# Mutating a nanobody against Immunity protein 35

The surface this nanobody covers on Immunity protein 35, from Kibdelosporangium, is a short helical stretch with its neighbouring loops and strands. It mixes acidic side chains with nonpolar ones.

Target sequence: MSDINAQVAEQAPRLFATVVTTGSGETTIIGWGMEFEDSAYMVTADGRNQYFLAEAENALMYIRSGPDVTPDLVFLDSRD

Starting nanobody: QVQLVETGGGSVQAGDSLTLSCAASERISSIFAMGWYRQVPGKEREPVAALFNRSGSINYADSVEGRFTISRDNAKNTMYLRMSSLKPEDTAVYYCAAIVRLGGGGAIFYWGQGTQVTVSS

The predicted pose of the binder on its target:
């Protein structure tokens, strides 16, 4: 059990989320993604759009910015 | 603060080519990413193409891949969008954008005023 879990965790891609934060401080998750060595992939939180990317940071081009919202990309690294 | 000015819009026929230019107030090679977006009235602004300076990667929307080319000229501090094989559905206001990453997280988009591209069938 733990050996399999450790092997999978060791080989996992980097998980990331794309988010927007309003001027009031409220944060909404726009999409979830994974970054591999040479590529990345993101799906929007509603499941309707999927993007194949060269790297995770490309995902920022698909997150709408506006005067009241600040987009960001956040990696969910395990504590290494 | 990044100021952006688009030029090169106009009216053309389906199948024609058009090149848009975007002059920037900051050195474009130092900006995290620059790109082109477009908007049809009543719809949300959508990405068209972007160039990311750290990796050198370029991303195109599926609807324009193979027809549009983003490029830059660092000496002129100008980014370009070469649009070929234009279709009526490419009709939109085109915006130049600069994406700046903040030191504490987040990104800020700076936008130009937009330039109209109209493609007649």
């Amino acid at each position: 059990m733990s050996d399999i879990n450790a092997q999978v965790a060791e080989q996992a891609p980097r998980l990331f989320a794309t988010v927007v934060t309003t001027g009031s401080g409220e944060t909404t998750i726009i999409g979830w993604g994974m970054e591999f060595e040479d590529s990345a992939y993101m799906v929007t939180a509603d499941g309707r759009n999927q993007y194949f990317l060269a790297e995770a940071e490309n995902a920022l081009m698909y997150i709408r910015s506006g005067p009241d919202v600040t987009p960001d990309l956040v990696f969910l690294d395990s504590r290494d | 603060q990044v100021q952006l000015v688009e030029t090169g819009g106009g009216s053309v026929q389906a199948g024609d080519s058009l090149t848009l230019s975007c002059a920037a107030s900051e050195r474009i090679s130092s900006i995290f990413a620059m790109g082109w977006y477009r908007q049809v009235p009543g719809k949300e602004r959508e990405p068209v193409a972007a160039l990311f300076n750290r990796s050198g990667s370029i991303n195109y929307a599926d609807s324009v891949e193979g027809r549009f080319t983003i490029s830059r000229d660092n000496a002129k501090n100008t980014m370009y969008l070469r649009m070929s094989s234009l279709k009526p559905e490419d009709t939109a206001v085109y915006y130049c954008a600069a994406i700046v990453r903040l030191g504490g997280g987040g990104a800020i988009f700076y936008w130009g005023q937009g330039t109209q591209v109209t493609v007649s069938s």

Numbering runs sequentially along each chain and follows no antibody scheme. All structures and binding outcomes here are computed, and none is measured.

At the start, the binder's framework and CDR2 loop surround target Met61 and Tyr62, and CDR2 also hydrogen bonds to target Glu55 and Asn58. CDR1 lies against target Glu57 and Leu60, while CDR3 reaches target Ser65, Pro71 and Asp72. Each design is made from the running best and compared with it.

## Design 1: F109R

The thing to know about F109R is that it greatly weakens the predicted interaction with the target. Binder Phe109, in CDR3, rests against target Ser65 and Pro71. With arginine, no reliable pose emerges, so a flexible, charged chain seems a poor substitute for the ring. The starting nanobody remains the running best.

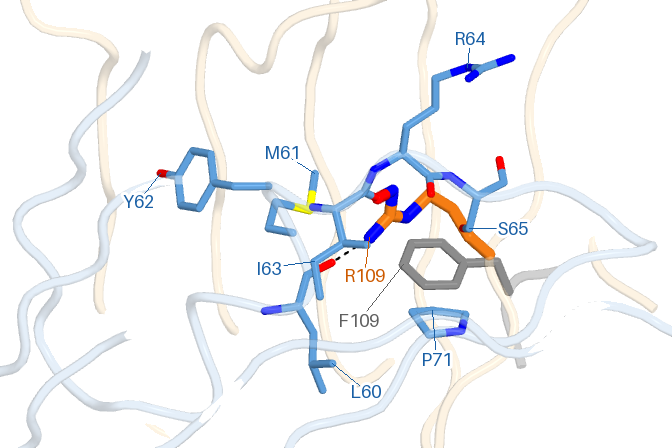
F109R near target Ser65 and Pro71, with the old side chain gray, the new one orange and target residues blue. Here and below, any dashes link polar atoms that lie close in one sampled model; only those that persist from model to model count as bonds in the text.

## Design 2: F32Y and M34V

When F32Y and M34V are introduced together, predicted binding improves. In CDR1, binder Tyr32 keeps the phenylalanine's contacts with target Glu57 and Leu60 and adds a hydrogen bond to Glu57. Binder position 34 makes no lasting target contact as methionine or valine. Neither mutation can be credited alone, and both carry forward in the new running best.

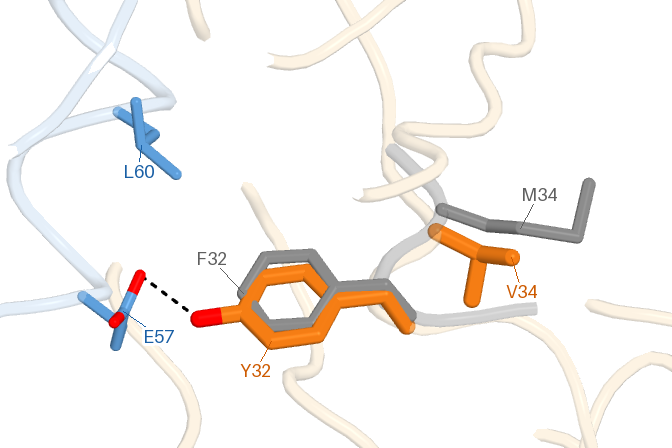
F32Y and M34V, with target Glu57 and Leu60.

## Design 3: F109R

Binding is evaluated for F109R on this new background, and the prediction is far poorer. The arginine hydrogen bonds to the backbone of target Ile63, but the ring's contacts with target Ser65 and Pro71 disappear, and binder Arg101 leaves target Leu60. One polar bond apparently cannot repay the lost packing, and the mutation is dropped.

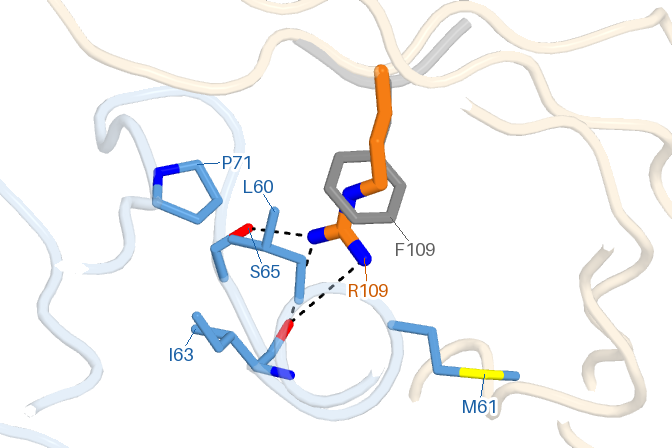
F109R beside target Ile63, Ser65 and Pro71.

## Design 4: I99F

If I99F is engineered into this binder, the target is expected to find it a much looser partner. Binder Ile99, in CDR3, only grazes target Met61, and the phenylalanine variant has no dependable pose. A light contact need not mean spare room, and the larger ring may crowd the interface or its own loop. Ile99 stays.

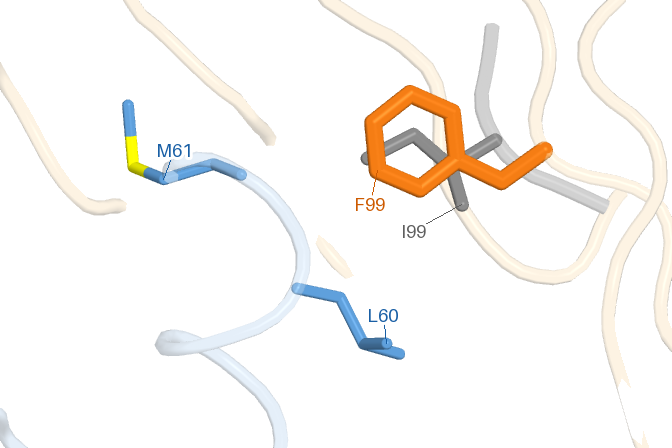
I99F with target Leu60 and Met61.

## Design 5: G106D and F109N

G106D and F109N, applied together, yield a far looser binder in the prediction. Binder Gly106 hydrogen bonds through its backbone to target Asp72, and binder Phe109 covers target Ser65 and Pro71. The variant cannot be placed with confidence. An aspartate near Asp72 could be repelled, and asparagine lacks the ring's surface, but the two effects cannot be separated. Neither mutation is kept.

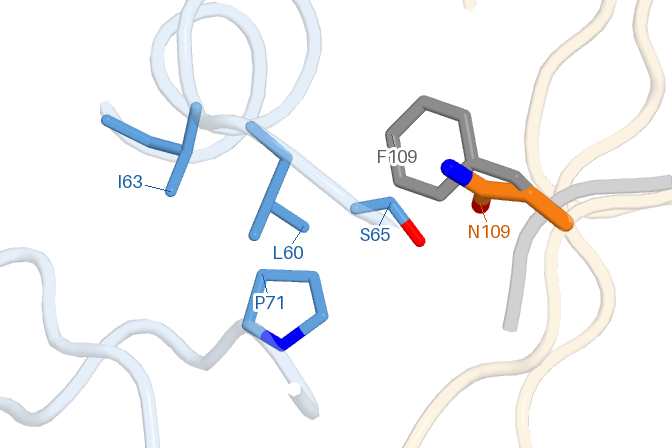
F109N, laid onto the earlier design's pose, near target Ser65 and Pro71.

## Design 6: Y32S

The thing to know about Y32S is that it sharply weakens the modelled interaction. Binder Tyr32 lies against target Glu57 and Leu60 and hydrogen bonds to the glutamate, whereas serine gives no trustworthy pose. Serine retains a hydroxyl but is probably too short to cover either residue. The tyrosine stays.

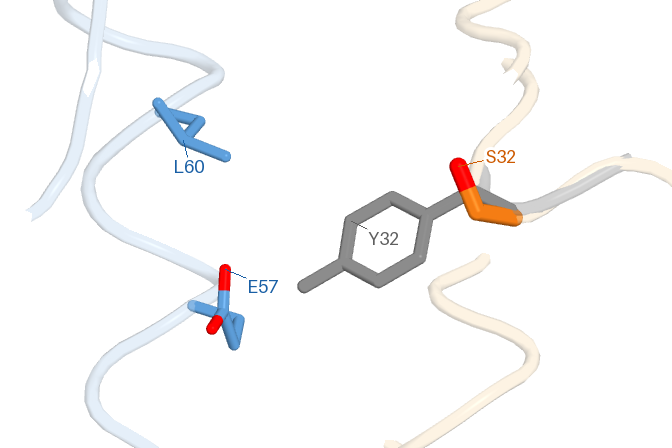
Y32S, laid onto the earlier design's pose, with target Glu57 and Leu60.

## Design 7: S57K

When S57K is introduced into the running best, predicted binding declines steeply. Binder Ser57, in CDR2, hydrogen bonds to target Glu55 and Asn58. Lysine merely rests against target Ala54 and Glu55, forming no salt bridge, and binder Asn59 loses its packing on target Tyr62. Even beside an acid, a short hydrogen-bonding group seems to fit better here than a positive charge, and Ser57 is retained.

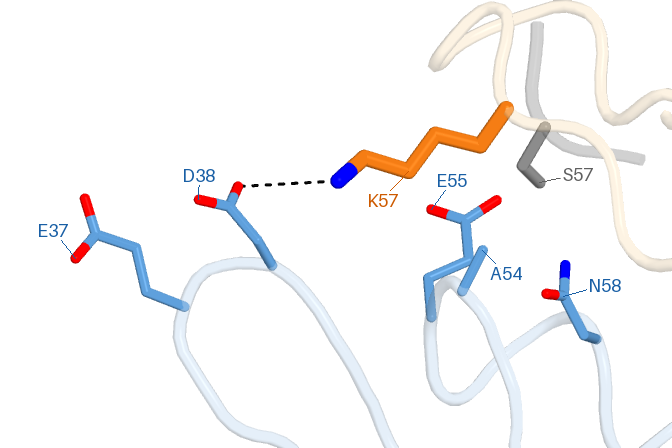
S57K near target Ala54, Glu55 and Asn58.

## Design 8: S57F and F109Y

Binding is evaluated for S57F with F109Y, and the pair hurts it badly in the model. No convincing pose remains. Phenylalanine cannot make binder Ser57's side-chain hydrogen bonds at target Glu55 and Asn58, while tyrosine adds a hydroxyl to the ring beside target Ser65 and Pro71. The first change looks harsher, but this design does not show whether Tyr109 alone is tolerated. Both are discarded.

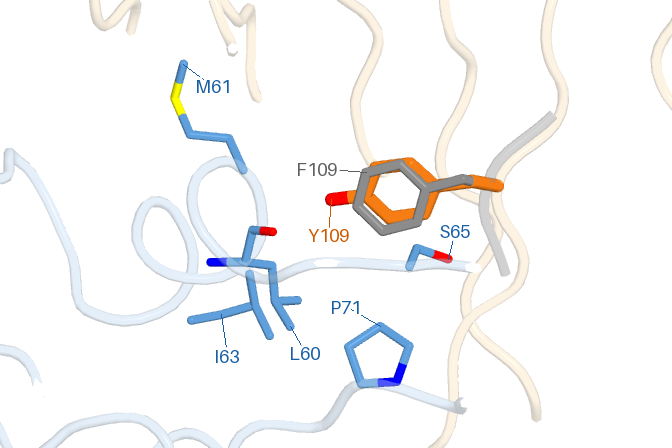
F109Y, laid onto the earlier design's pose, near target Ser65 and Pro71.

## Design 9: R101I

If R101I is engineered into this binder, the target is predicted to find it a far looser partner. Binder Arg101, in CDR3, lies along target Leu60 and forms a salt bridge with target Asp72. Isoleucine offers nonpolar surface without the reach or charge, which may explain why no reliable pose is found. The arginine stays.

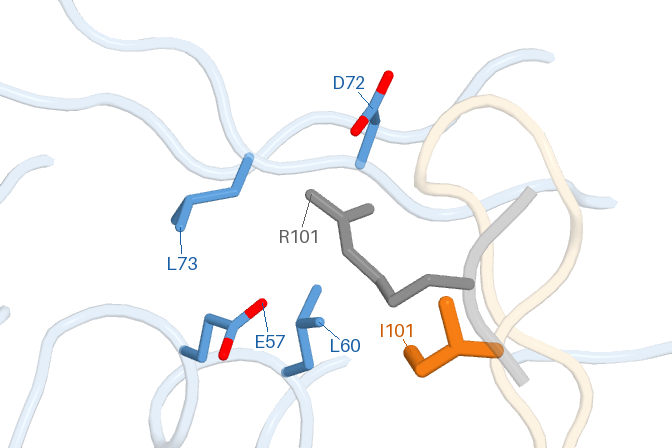
R101I with target Glu57, Leu60 and Asp72.

## Design 10: S55K

S55K, applied to this binder, yields a tighter predicted binder of the target. In CDR2, binder Ser55's hydrogen bond to target Glu55 gives way to lysine packing against the same residue. Next door, binder Arg54 gains salt bridges with target Glu55 and Glu57, so the benefit may come indirectly, from a repositioned neighbour. This design becomes the running best.

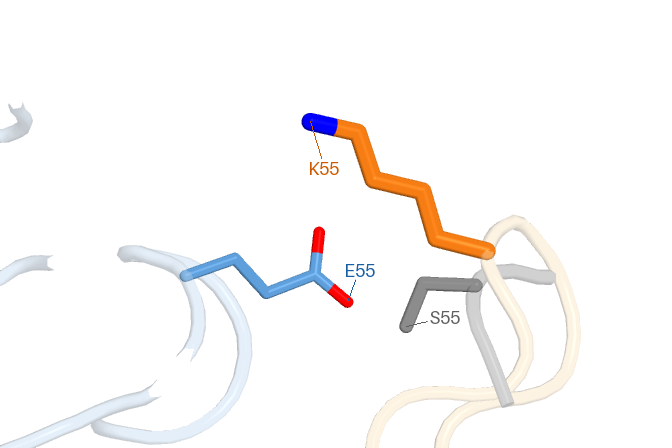
S55K beside target Glu55.

## Design 11: F109R

The thing to know about F109R, now alongside Lys55, is that it weakens the predicted interaction. The arginine hydrogen bonds to the backbones of target Leu60 and Ile63 and still touches target Ser65, but not Pro71. Binder Ala107 gains contact with target Leu60, while binder Asn59 loses its hydrogen bond to the backbone of target Phe52. The new polar contacts again appear not to replace the ring, and Phe109 stays.

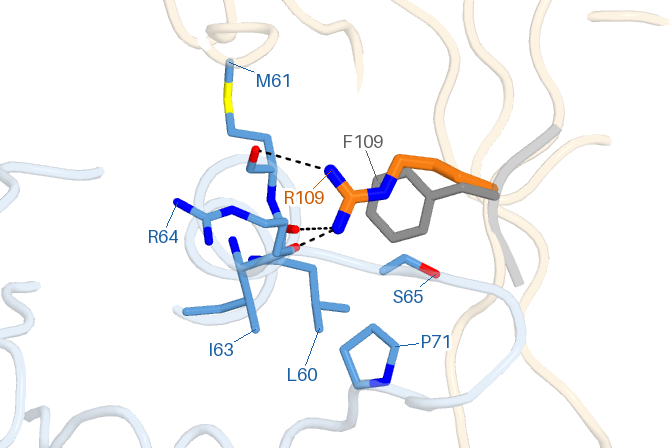
F109R among target Leu60, Ile63, Ser65 and Pro71.

## Design 12: A107V

When A107V is introduced into the running best, modelled binding improves. Binder Ala107, in CDR3, makes a backbone-to-backbone hydrogen bond with target Pro71. Valine preserves it and adds packing against target Leu60 and Pro71, although binder Phe109 gives up its own contact with the proline. The branched side chain plausibly fills a small nonpolar gap, and it joins the running best.

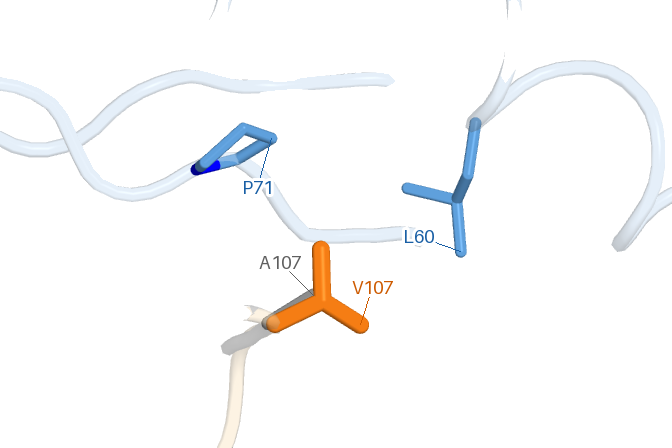
A107V with target Leu60 and Pro71.

## Design 13: Y32F

Binding is evaluated for Y32F, which neither helps nor hurts it appreciably in the prediction. In the running best, binder Tyr32 packs against target Glu57 and Leu60 without its earlier hydrogen bond, and phenylalanine makes the same contacts. Taken with the serine result, this suggests that the ring matters more than the hydroxyl. The running best keeps Tyr32.

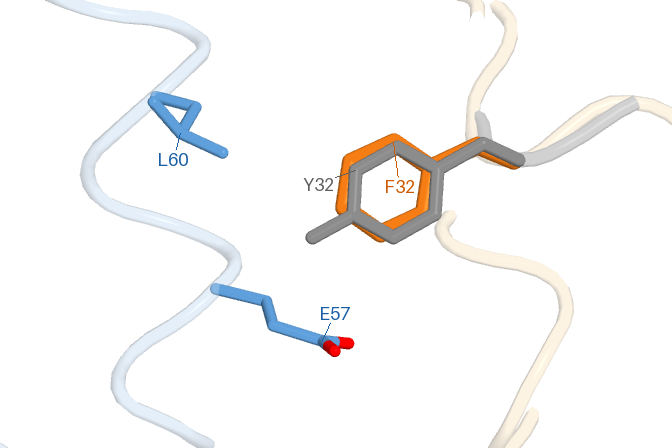
Y32F against target Glu57 and Leu60.

## Design 14: N59A and G106Q

If N59A and G106Q are engineered into this binder, the target is expected to find it a much looser partner. Binder Asn59, in CDR2, hydrogen bonds to target Tyr62 and the backbone of target Phe52, and packs against target Asn58, Met61 and Tyr62. Alanine keeps only the Met61 contact. Binder Gln106 just brushes target Asp72, without glycine's backbone hydrogen bond.

The pose shifts, and binder Tyr32, Tyr37 and Pro47 all lose contacts. Binder Arg54 gains a salt bridge with target Glu35 but comes close to the like-charged target Arg14. Either mutation could be responsible, and neither is kept.

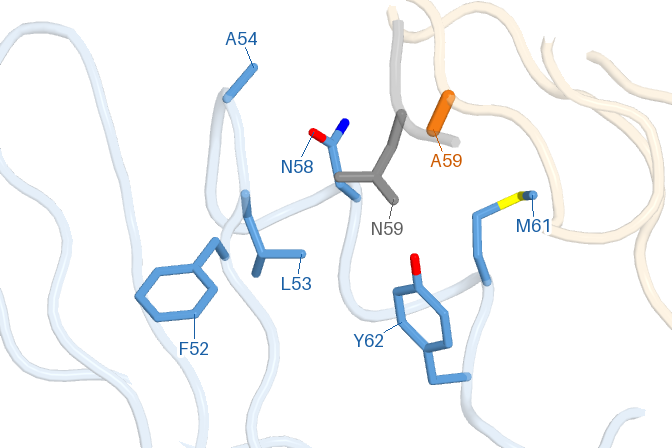
N59A near target Phe52, Asn58, Met61 and Tyr62.

## Design 15: Y32T and K55Q

Y32T and K55Q, applied together, yield a far looser computed binder, with no dependable pose. Threonine removes the binder's ring from target Glu57 and Leu60, and glutamine removes its positive charge beside target Glu55. The result resembles that of Y32S, though K55Q may also contribute. Both are dropped.

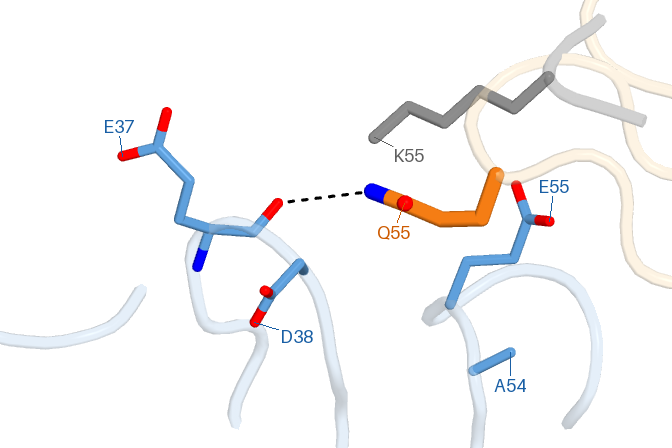
K55Q, with target Glu37, Asp38, Ala54 and Glu55.

## Design 16: F52S

The thing to know about F52S is that it greatly weakens the predicted interaction. Binder Phe52, in CDR2, lies against target Glu57 and Asn58, whereas serine touches target Glu55 and hydrogen bonds to Asn58. Binder Arg54 trades its salt bridge with target Glu55 for one with Glu35, and binder Ser57 and Asn59 each lose a hydrogen bond. Despite some new packing elsewhere, the ring seems needed to hold CDR2 in place, and it stays.

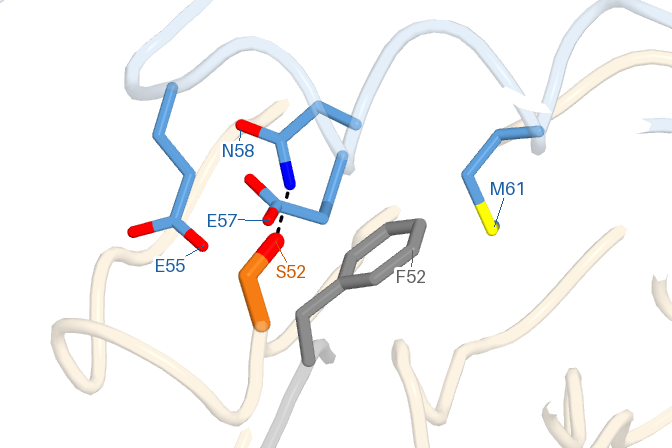
F52S with target Glu55, Glu57, Asn58 and Met61.

## Design 17: K55S and F109R

When K55S and F109R are introduced into the running best, predicted binding declines sharply. Binder Ser55 regains its hydrogen bond to target Glu55, but binder Arg54 loses its salt bridge there, and binder Asn59 lets go of the target Phe52 backbone. Binder Arg109 replaces ring packing on target Ser65 with hydrogen bonds to Ser65 and the Ile63 backbone. Earlier comparisons disfavor both residues, so both may contribute, and neither is kept.

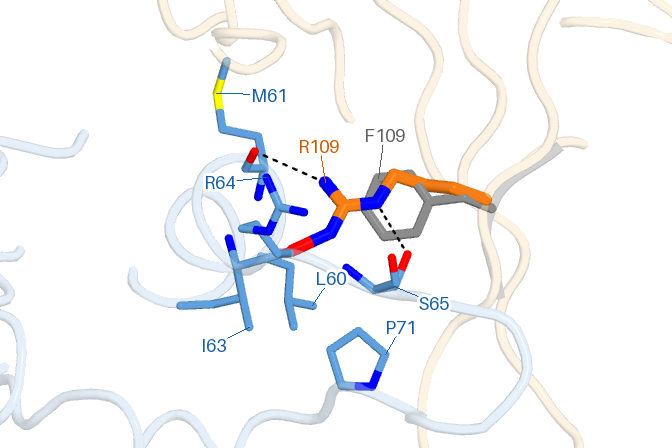
F109R near target Ile63, Arg64 and Ser65.

## What this target wants from a binder

The overall best is design 12, which carries F32Y, M34V, S55K and A107V. It has a confidently modelled interface and is predicted to bind far better than the starting nanobody.

Final nanobody: QVQLVETGGGSVQAGDSLTLSCAASERISSIYAVGWYRQVPGKEREPVAALFNRKGSINYADSVEGRFTISRDNAKNTMYLRMSSLKPEDTAVYYCAAIVRLGGGGVIFYWGQGTQVTVSS

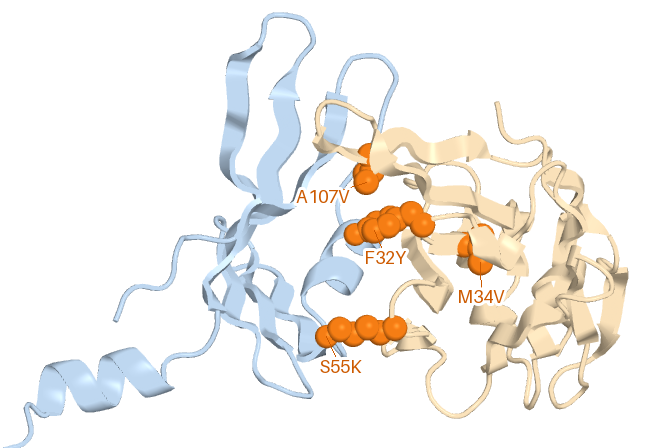
The whole final complex, with the target pale blue, the binder pale orange and side chains that differ from the start as orange spheres.

The predictions favor aromatic rings at three binder positions: tyrosine or phenylalanine at 32 over target Glu57 and Leu60, Phe52 against target Glu57 and Asn58, and Phe109 beside target Ser65. Binder Val107 adds a compact nonpolar contact with target Leu60 and Pro71. Binder Tyr37, Pro47 and Ala50 meet target Met61, though they are never varied.

Positive charge is favored in particular places, with binder Arg54 at target Glu55 and Glu57, Lys55 beside it, and Arg101 at target Asp72. Binder position 57 suits a small hydrogen-bonding serine. Binder Asn59 and Gly106 also supply hydrogen bonds and look worth keeping, although they are changed only in paired mutations.

The predictions argue against small polar residues at binder positions 32 and 52, a bulky ring at 99, isoleucine at 101, lysine at 57 and arginine at 109. On this surface, a new hydrogen bond appears to be poor compensation for losing a well-seated ring.